# Tuning a nanobody against a RelE/ParE family toxin

The target is a type II toxin-antitoxin system toxin of the RelE/ParE family, from an unclassified Bifidobacterium. The sequence used here may be just one domain of the protein.

Target sequence: MKAKNRSGSYKVEILPSALRDVEQIVTYIAKSLENRSAALRYADNFYTTFEDLAQLPYSRPLYGAPGTLIHEYRRESVGNYEIFYWIEEAPRQVTVARVIYARRDISKQLK

Starting nanobody (VHH): QVQLQESGGGLVQAGGSLRLSCAASGNSADLFPMGWYRQAPGKEREFVAAILIFGFTNYADSVKGRFTISRDNAKNTVYLQMNSLKPEDTAVYYCASGLGKYWGQGTQVTVSS

Predicted structure:
Amino acid sequence: MKAKNRSGSYKVEILPSALRDVEQIVTYIAKSLENRSAALRYADNFYTTFEDLAQLPYSRPLYGAPGTLIHEYRRESVGNYEIFYWIEEAPRQVTVARVIYARRDISKQLK
Amino acid sequence: QVQLQESGGGLVQAGGSLRLSCAASGNSADLFPMGWYRQAPGKEREFVAAILIFGFTNYADSVKGRFTISRDNAKNTVYLQMNSLKPEDTAVYYCASGLGKYWGQGTQVTVSS
């Protein structure tokens, strides 16, 4: 059986948890690192990347986590942060779940 | 995919005020940063201000304290309140989404001495 076309036409859903992650990161960069222009660029890069996932969602590596995860996560980097998402092929949907600083214990941040 | 419509430009005396508006429509229009750039004759387009859906703002140094960006999330509309205007603020002001991924048509602001 031929592999299905895995590019283009996916819709992207961004969970409230991912939006809160972005807000916390932006606030951290702007206030704790005192760099509001970088905070704005990071926010734009995150949202641009979310939109880009609609085109080639399978092009990113799987995140191999212990068997405690309920979704098959993939990851995409933006600077020092990792975007975690999964794909549901039947509805052709990408769900963005979290945006996490790459050096955190990611297994404790995902379900 | 995002459409932007500016309004509110015009002629104003130095020291005066104007309020620009930008209505956005289209897919994911509310998620990208929205804001304003400006371009004076013979100069490159420059960043003025931007705002995120959760209220975070950033301003160019040249307008800090004089300009205020705000948004009405229900209307997906962004406003730029421009106070203490100077002749150096004269430019075409462009609404932008995604830090220049999408552009409006521009609205002229002219500040006379």

Numbering runs sequentially along each chain, with no antibody scheme applied. The starting design sits against a helical surface of the toxin, where nonpolar V26, A30, L40 and A43 and aromatic Y47 lie among charged E23, R36, D44 and E51. The nanobody's CDR2 covers the region around V26 and L40, while CDR1 and CDR3 reach toward D44, Y47 and E51.

All structures and binding effects here are computed, not measured, and reflect how a model judges each predicted interface. Each variant carries one mutation and is compared with the parent, the best design up to that point.

## L52K

L52K in CDR2 gives a large predicted loss in binding. The parent's leucine rests against target V26, L40 and A43, an entirely nonpolar patch. With lysine there, the model cannot place the nanobody reliably, so the new contacts are unknown. A likely reason is the cost of pulling a charged amine out of water and into hydrophobic surroundings. The parent keeps L52.

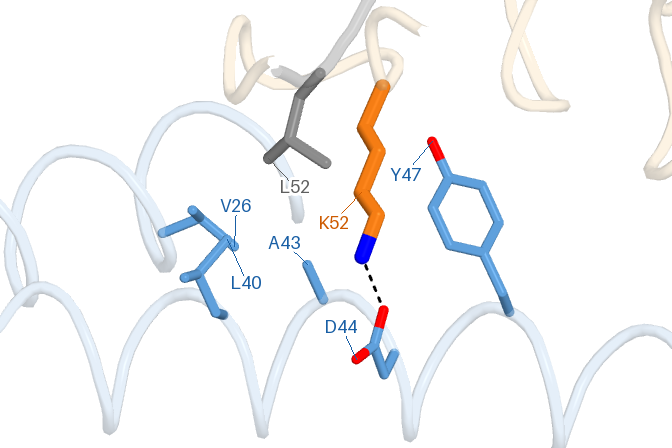
L52K with target V26, L40, A43, D44 and Y47, showing the old side chain in gray, the new one in orange and target residues in blue. Each close-up shows one of several predicted models, with close polar atoms joined by dashes; the text goes by what most predictions agree on, which may be fewer bonds.

## L31F

The L31F variant is predicted to bind much more weakly. In the parent, this CDR1 leucine lies against target Y47. Pairing one aromatic ring with another can be favorable, but the variant has no trustworthy binding pose. Phenylalanine is larger and flatter than leucine and may not fit the same space. L31 stays.

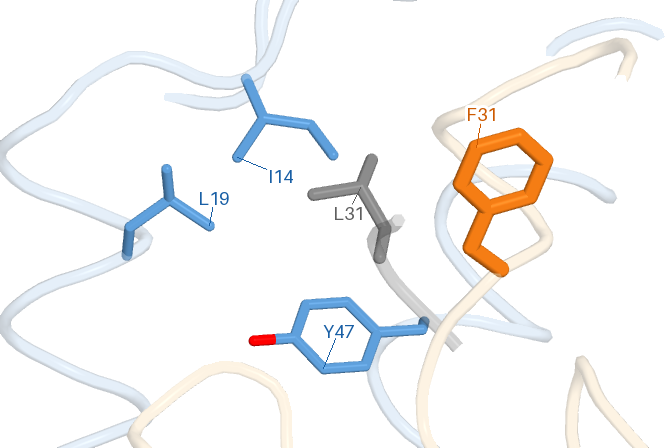
L31F, laid onto the parent's pose, near target I14, L19 and Y47.

## F54L

F54L, in CDR2, also brings a large predicted loss. The original ring lies across target E23 and V26, and with leucine the placement of the nanobody becomes uncertain. Both side chains are hydrophobic, which suggests that the ring's reach or broad face matters here. The mutation is dropped.

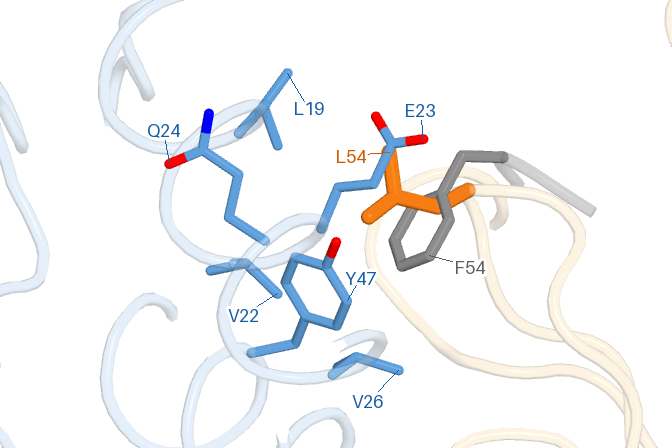
F54L, superposed on the parent's pose, with target L19, V22, E23, Q24, V26 and Y47.

## F54K

With F54K, the nanobody is predicted to bind more weakly, though the loss is smaller than with leucine. Lysine could in principle pair with target E23, but no dependable pose emerges to show such a salt bridge. Both replacements give up the ring that covers E23 and V26, which may be their shared problem. F54 is retained.

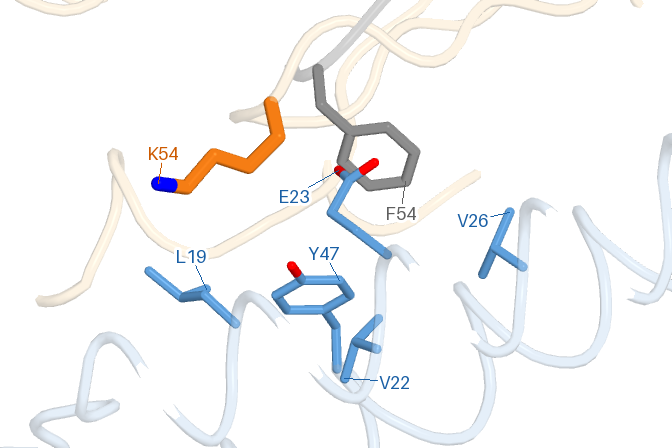
F54K beside target L19, V22, E23, V26 and Y47.

## F32S

A large predicted loss follows F32S in CDR1. The parent's phenylalanine contacts target Y47 and E51, while the serine variant cannot be positioned with confidence. Trading a ring for a small polar group probably removes much of the surface this loop buries. The parent keeps F32.

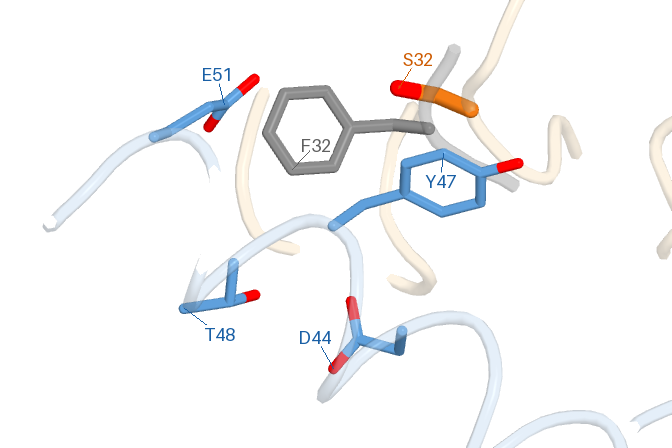
F32S with target D44, Y47, T48 and E51.

## F56Y

F56Y is predicted to bind more weakly. This CDR2 ring nestles among target V26, A30, R36, A39 and L40. Tyrosine adds only a hydroxyl, yet the pose becomes unreliable. In such a largely nonpolar setting, the hydroxyl may lack either room or a hydrogen-bond partner. F56 remains.

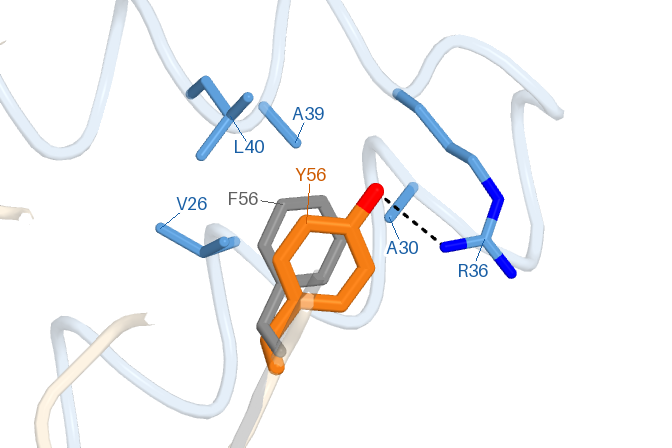
F56Y among target V26, A30, R36, A39 and L40.

## P33T

P33T in CDR1 results in a predicted loss. Proline touches target L40 and D44, and the threonine variant yields no clear binding arrangement. Threonine is short and neutral, so it may surrender proline's fit without offering a strong interaction in return. It is not carried forward.

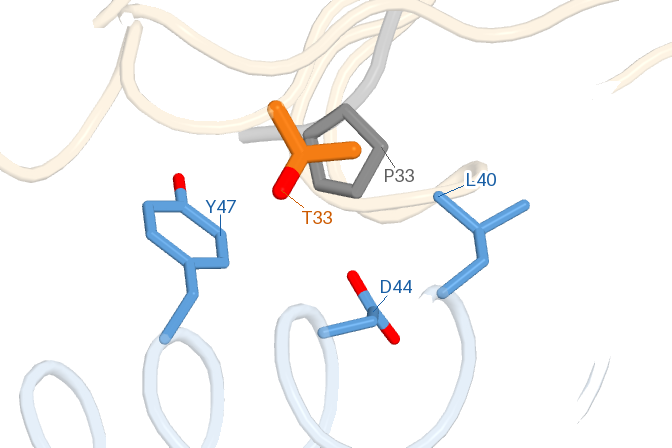
P33T near target L40, D44 and Y47.

## P33K

The P33K variant is predicted to bind much more tightly. Where proline only rested against target L40 and D44, lysine forms a salt bridge with D44. Since threonine gave a predicted loss, removing proline is not enough, and the long, positive side chain probably makes the difference.

The pose also shifts. Nanobody F32 leaves target E51 and gains V22 and A43, and nanobody A29 reaches V12 on a target strand. Framework F47 and CDR2 residue A50 both lose touch with target L40. The predicted gain may therefore reflect this new seating as well as the charge pair. P33K becomes the parent.

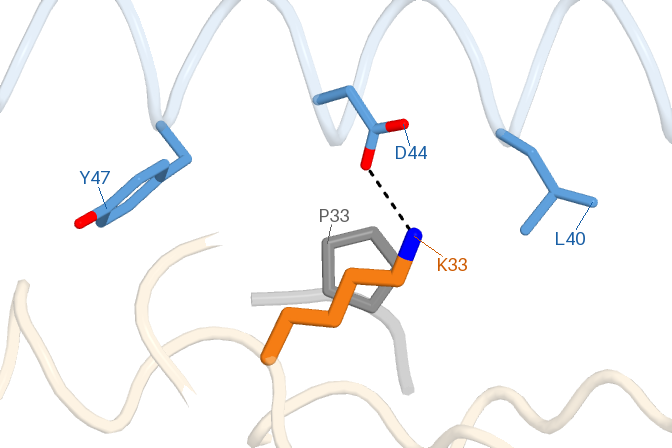
P33K with target L40, D44 and Y47.

## N58D

N58D, in CDR2, adds a predicted gain. Asparagine and aspartate both lie against target L40, so the contacts do not explain the result. The side chains are nearly the same shape, and the new negative charge might benefit from target R36 nearby, although no salt bridge appears. The parent now carries P33K and N58D.

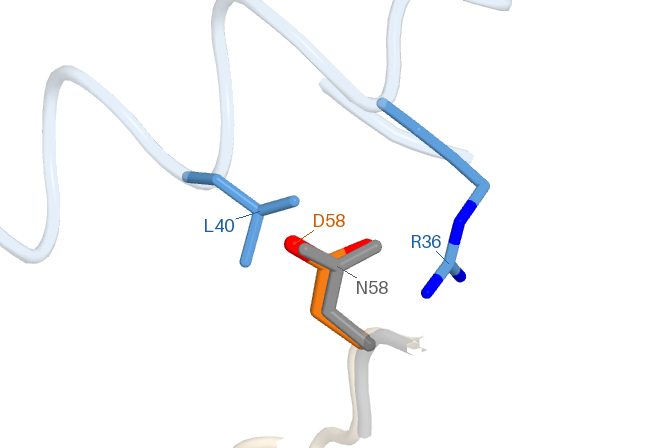
N58D alongside target R36 and L40.

## L99P

L99P in CDR3 causes a large predicted loss. In the current parent, leucine spans target D44 and Y47, whereas proline reaches only Y47. A hydrogen bond from nanobody S28 to target E13 also disappears. Proline is shorter and restricts the backbone, so it may both reduce coverage and distort this short loop. L99 is kept.

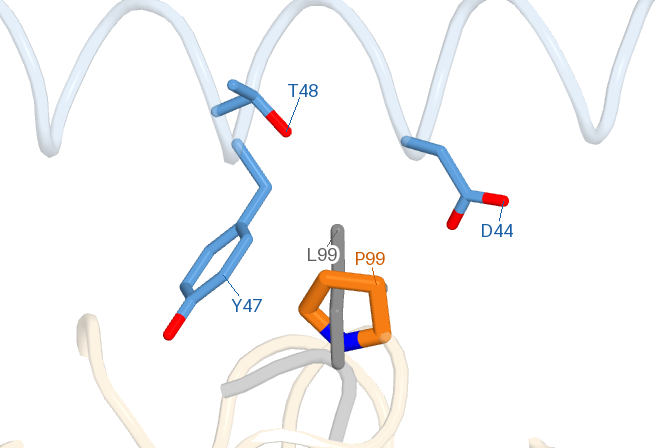
L99P with target D44, Y47 and T48.

## L99T

The L99T variant is predicted to bind more weakly. Like proline, threonine keeps target Y47 but loses D44. Elsewhere, nanobody A29 picks up target I14, and nanobody F32 loses A43. Threonine seems too short to replace leucine, and its milder effect may reflect a lighter constraint on the backbone than proline imposes. The parent is unchanged.

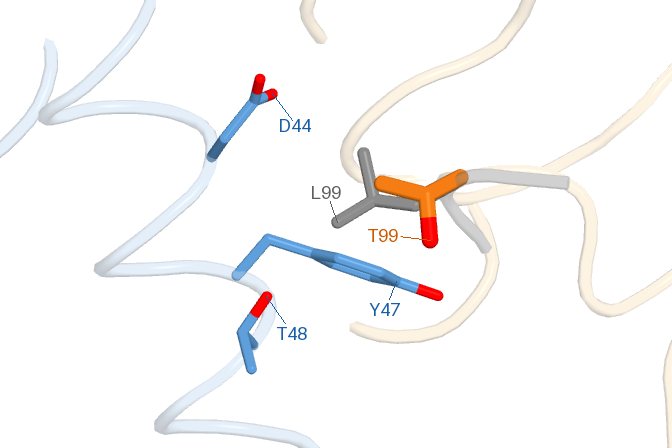
L99T next to target D44, Y47 and T48.

## F32V

For F32V, the predicted loss is large. The parent's ring now sits among target V22, A43, Y47 and F50, and valine retains only Y47. Nanobody S28 loses its hydrogen bonds to target E13 and the I14 backbone. Nanobody L52 trades A43 for Y47, and L99 gains T48.

Polar serine in the earlier parent and nonpolar valine in this one both fare badly. The common factor appears to be size, with a small side chain leaving this surface uncovered. F32 stays.

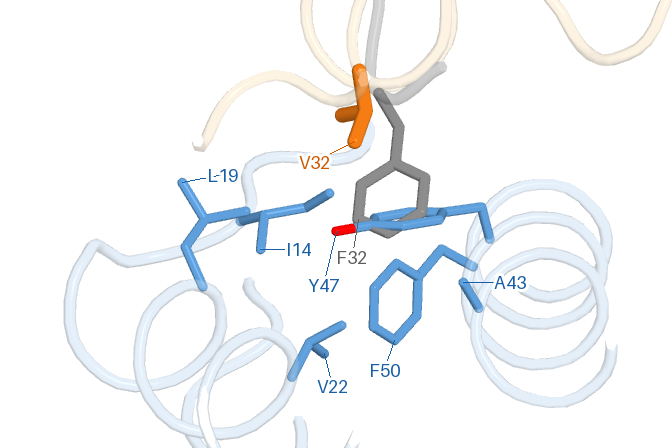
F32V with target I14, L19, V22, A43, Y47 and F50.

## L99W

L99W is predicted to bind much more weakly. Tryptophan touches target D44 and Y47 just as leucine does, so its own contacts do not account for the loss. In CDR1, A29 gains target I14, S28 loses its hydrogen bond to E13, and F32 loses A43. The bulky ring may disturb how the neighboring loop sits. With shorter and larger replacements both disfavored, leucine looks like a good match in size and is retained.

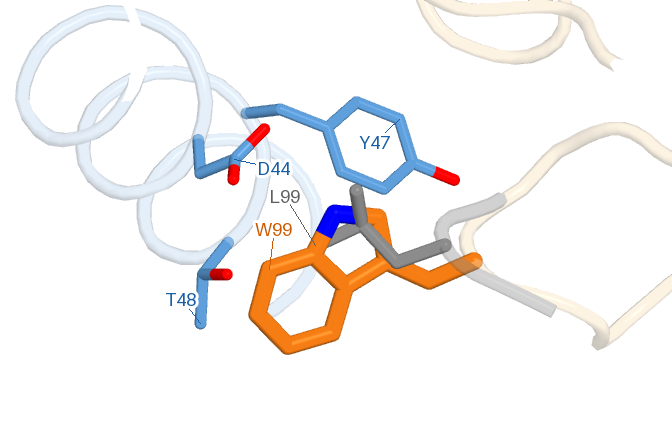
L99W beside target D44, Y47 and T48.

## G98S

G98S in CDR3 leaves predicted binding about the same. Glycine only grazes target Y47, while serine both lies against it and hydrogen-bonds to it. Nanobody A29 also gains target I14, and S28 loses its bond to E13. These changes may offset each other, and a new hydrogen bond can be worth little when it replaces one to water. The parent keeps G98.

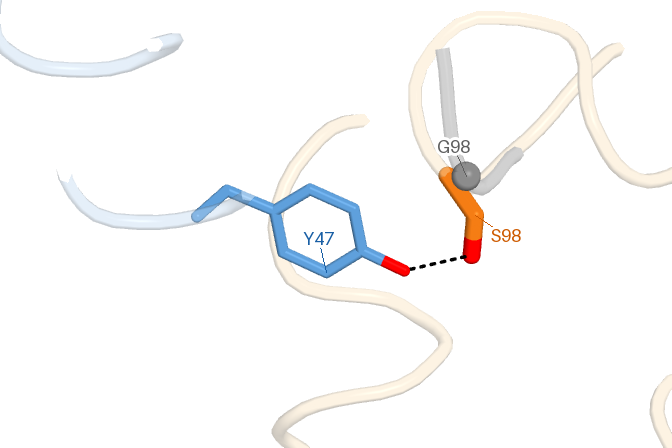
G98S with target Y47.

## N27K

N27K in CDR1 makes little predicted difference. Asparagine brushes target K11, V12 and E13, and lysine finds no lasting partner, even with acidic E13 nearby. Nanobody S28 loses its hydrogen bonds to target E13 and the I14 backbone at no evident cost, which suggests that these bonds contribute little. N27 remains.

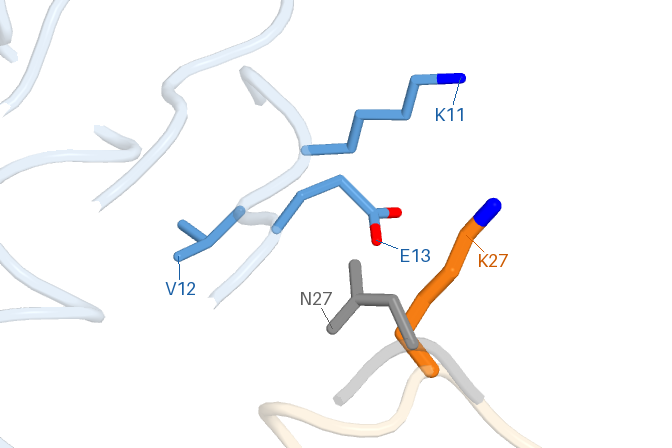
N27K near target K11, V12 and E13.

## A29F

The A29F variant is predicted to bind more tightly. This CDR1 alanine touches only target V12, whereas phenylalanine extends to I14, Y47, F50 and E51 as well. The ring appears to fill a mostly hydrophobic space between strand and helix. Nanobody N27 gains a hydrogen bond to the target V12 backbone, while S28 loses its bonds to E13 and the I14 backbone. The added burial probably outweighs that loss, and A29F is carried forward.

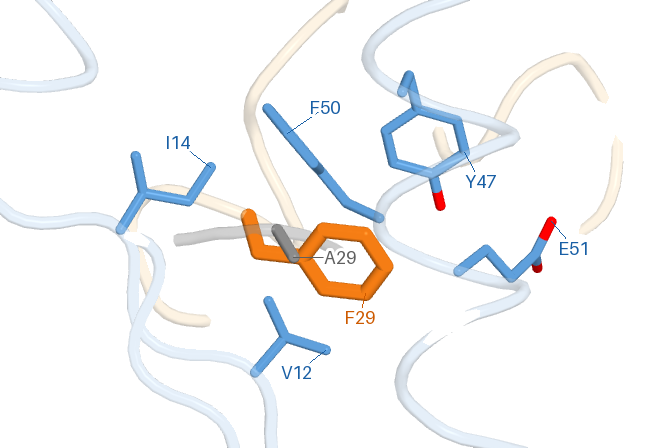
A29F among target V12, I14, Y47, F50 and E51.

## The resulting design

The best design overall combines A29F, P33K and N58D. It is predicted to bind much more tightly than the starting nanobody, and its interface is modelled with confidence.

Final sequence: QVQLQESGGGLVQAGGSLRLSCAASGNSFDLFKMGWYRQAPGKEREFVAAILIFGFTDYADSVKGRFTISRDNAKNTVYLQMNSLKPEDTAVYYCASGLGKYWGQGTQVTVSS

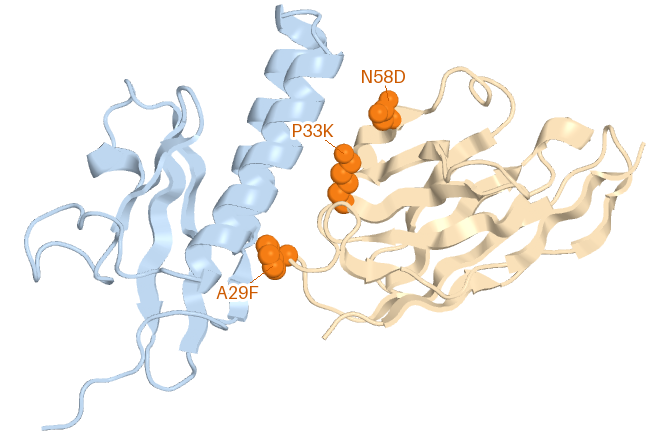
The final complex, with the target in pale blue, the nanobody in pale orange and the side chains that differ from the start as orange spheres.

## What this target wants from a binder

The predictions favor aromatic side chains spread across the toxin's nonpolar surface. Nanobody F29 joins strand residues V12 and I14 to helical Y47 and F50, and F32 covers target L19, V22, A43 and Y47. In CDR2, F54 lies over target V22, E23 and V26, and F56 over V26, A30, R36 and L40. Leucine is preferred at 52, against target A43, and at 99, against D44 and Y47.

The modelled interface also favors positive charges that can reach the acidic helix residues, with nanobody K33 pairing with target D44 and K101 with E51. Aspartate is preferred to asparagine at 58, for reasons that remain unclear. Nanobody T57 adds a backbone hydrogen bond to target R36, though neither it nor K101 was varied.

The predictions argue against shrinking F32, replacing the ring at 54, putting lysine at 52 or adding a hydroxyl at 56. They also disfavor extra bulk at 31 and 99, and short side chains at 99. Serine at 98 and lysine at 27 offer no predicted benefit. Overall, they favor charge where a partner is within reach and bulk where there is nonpolar space to fill.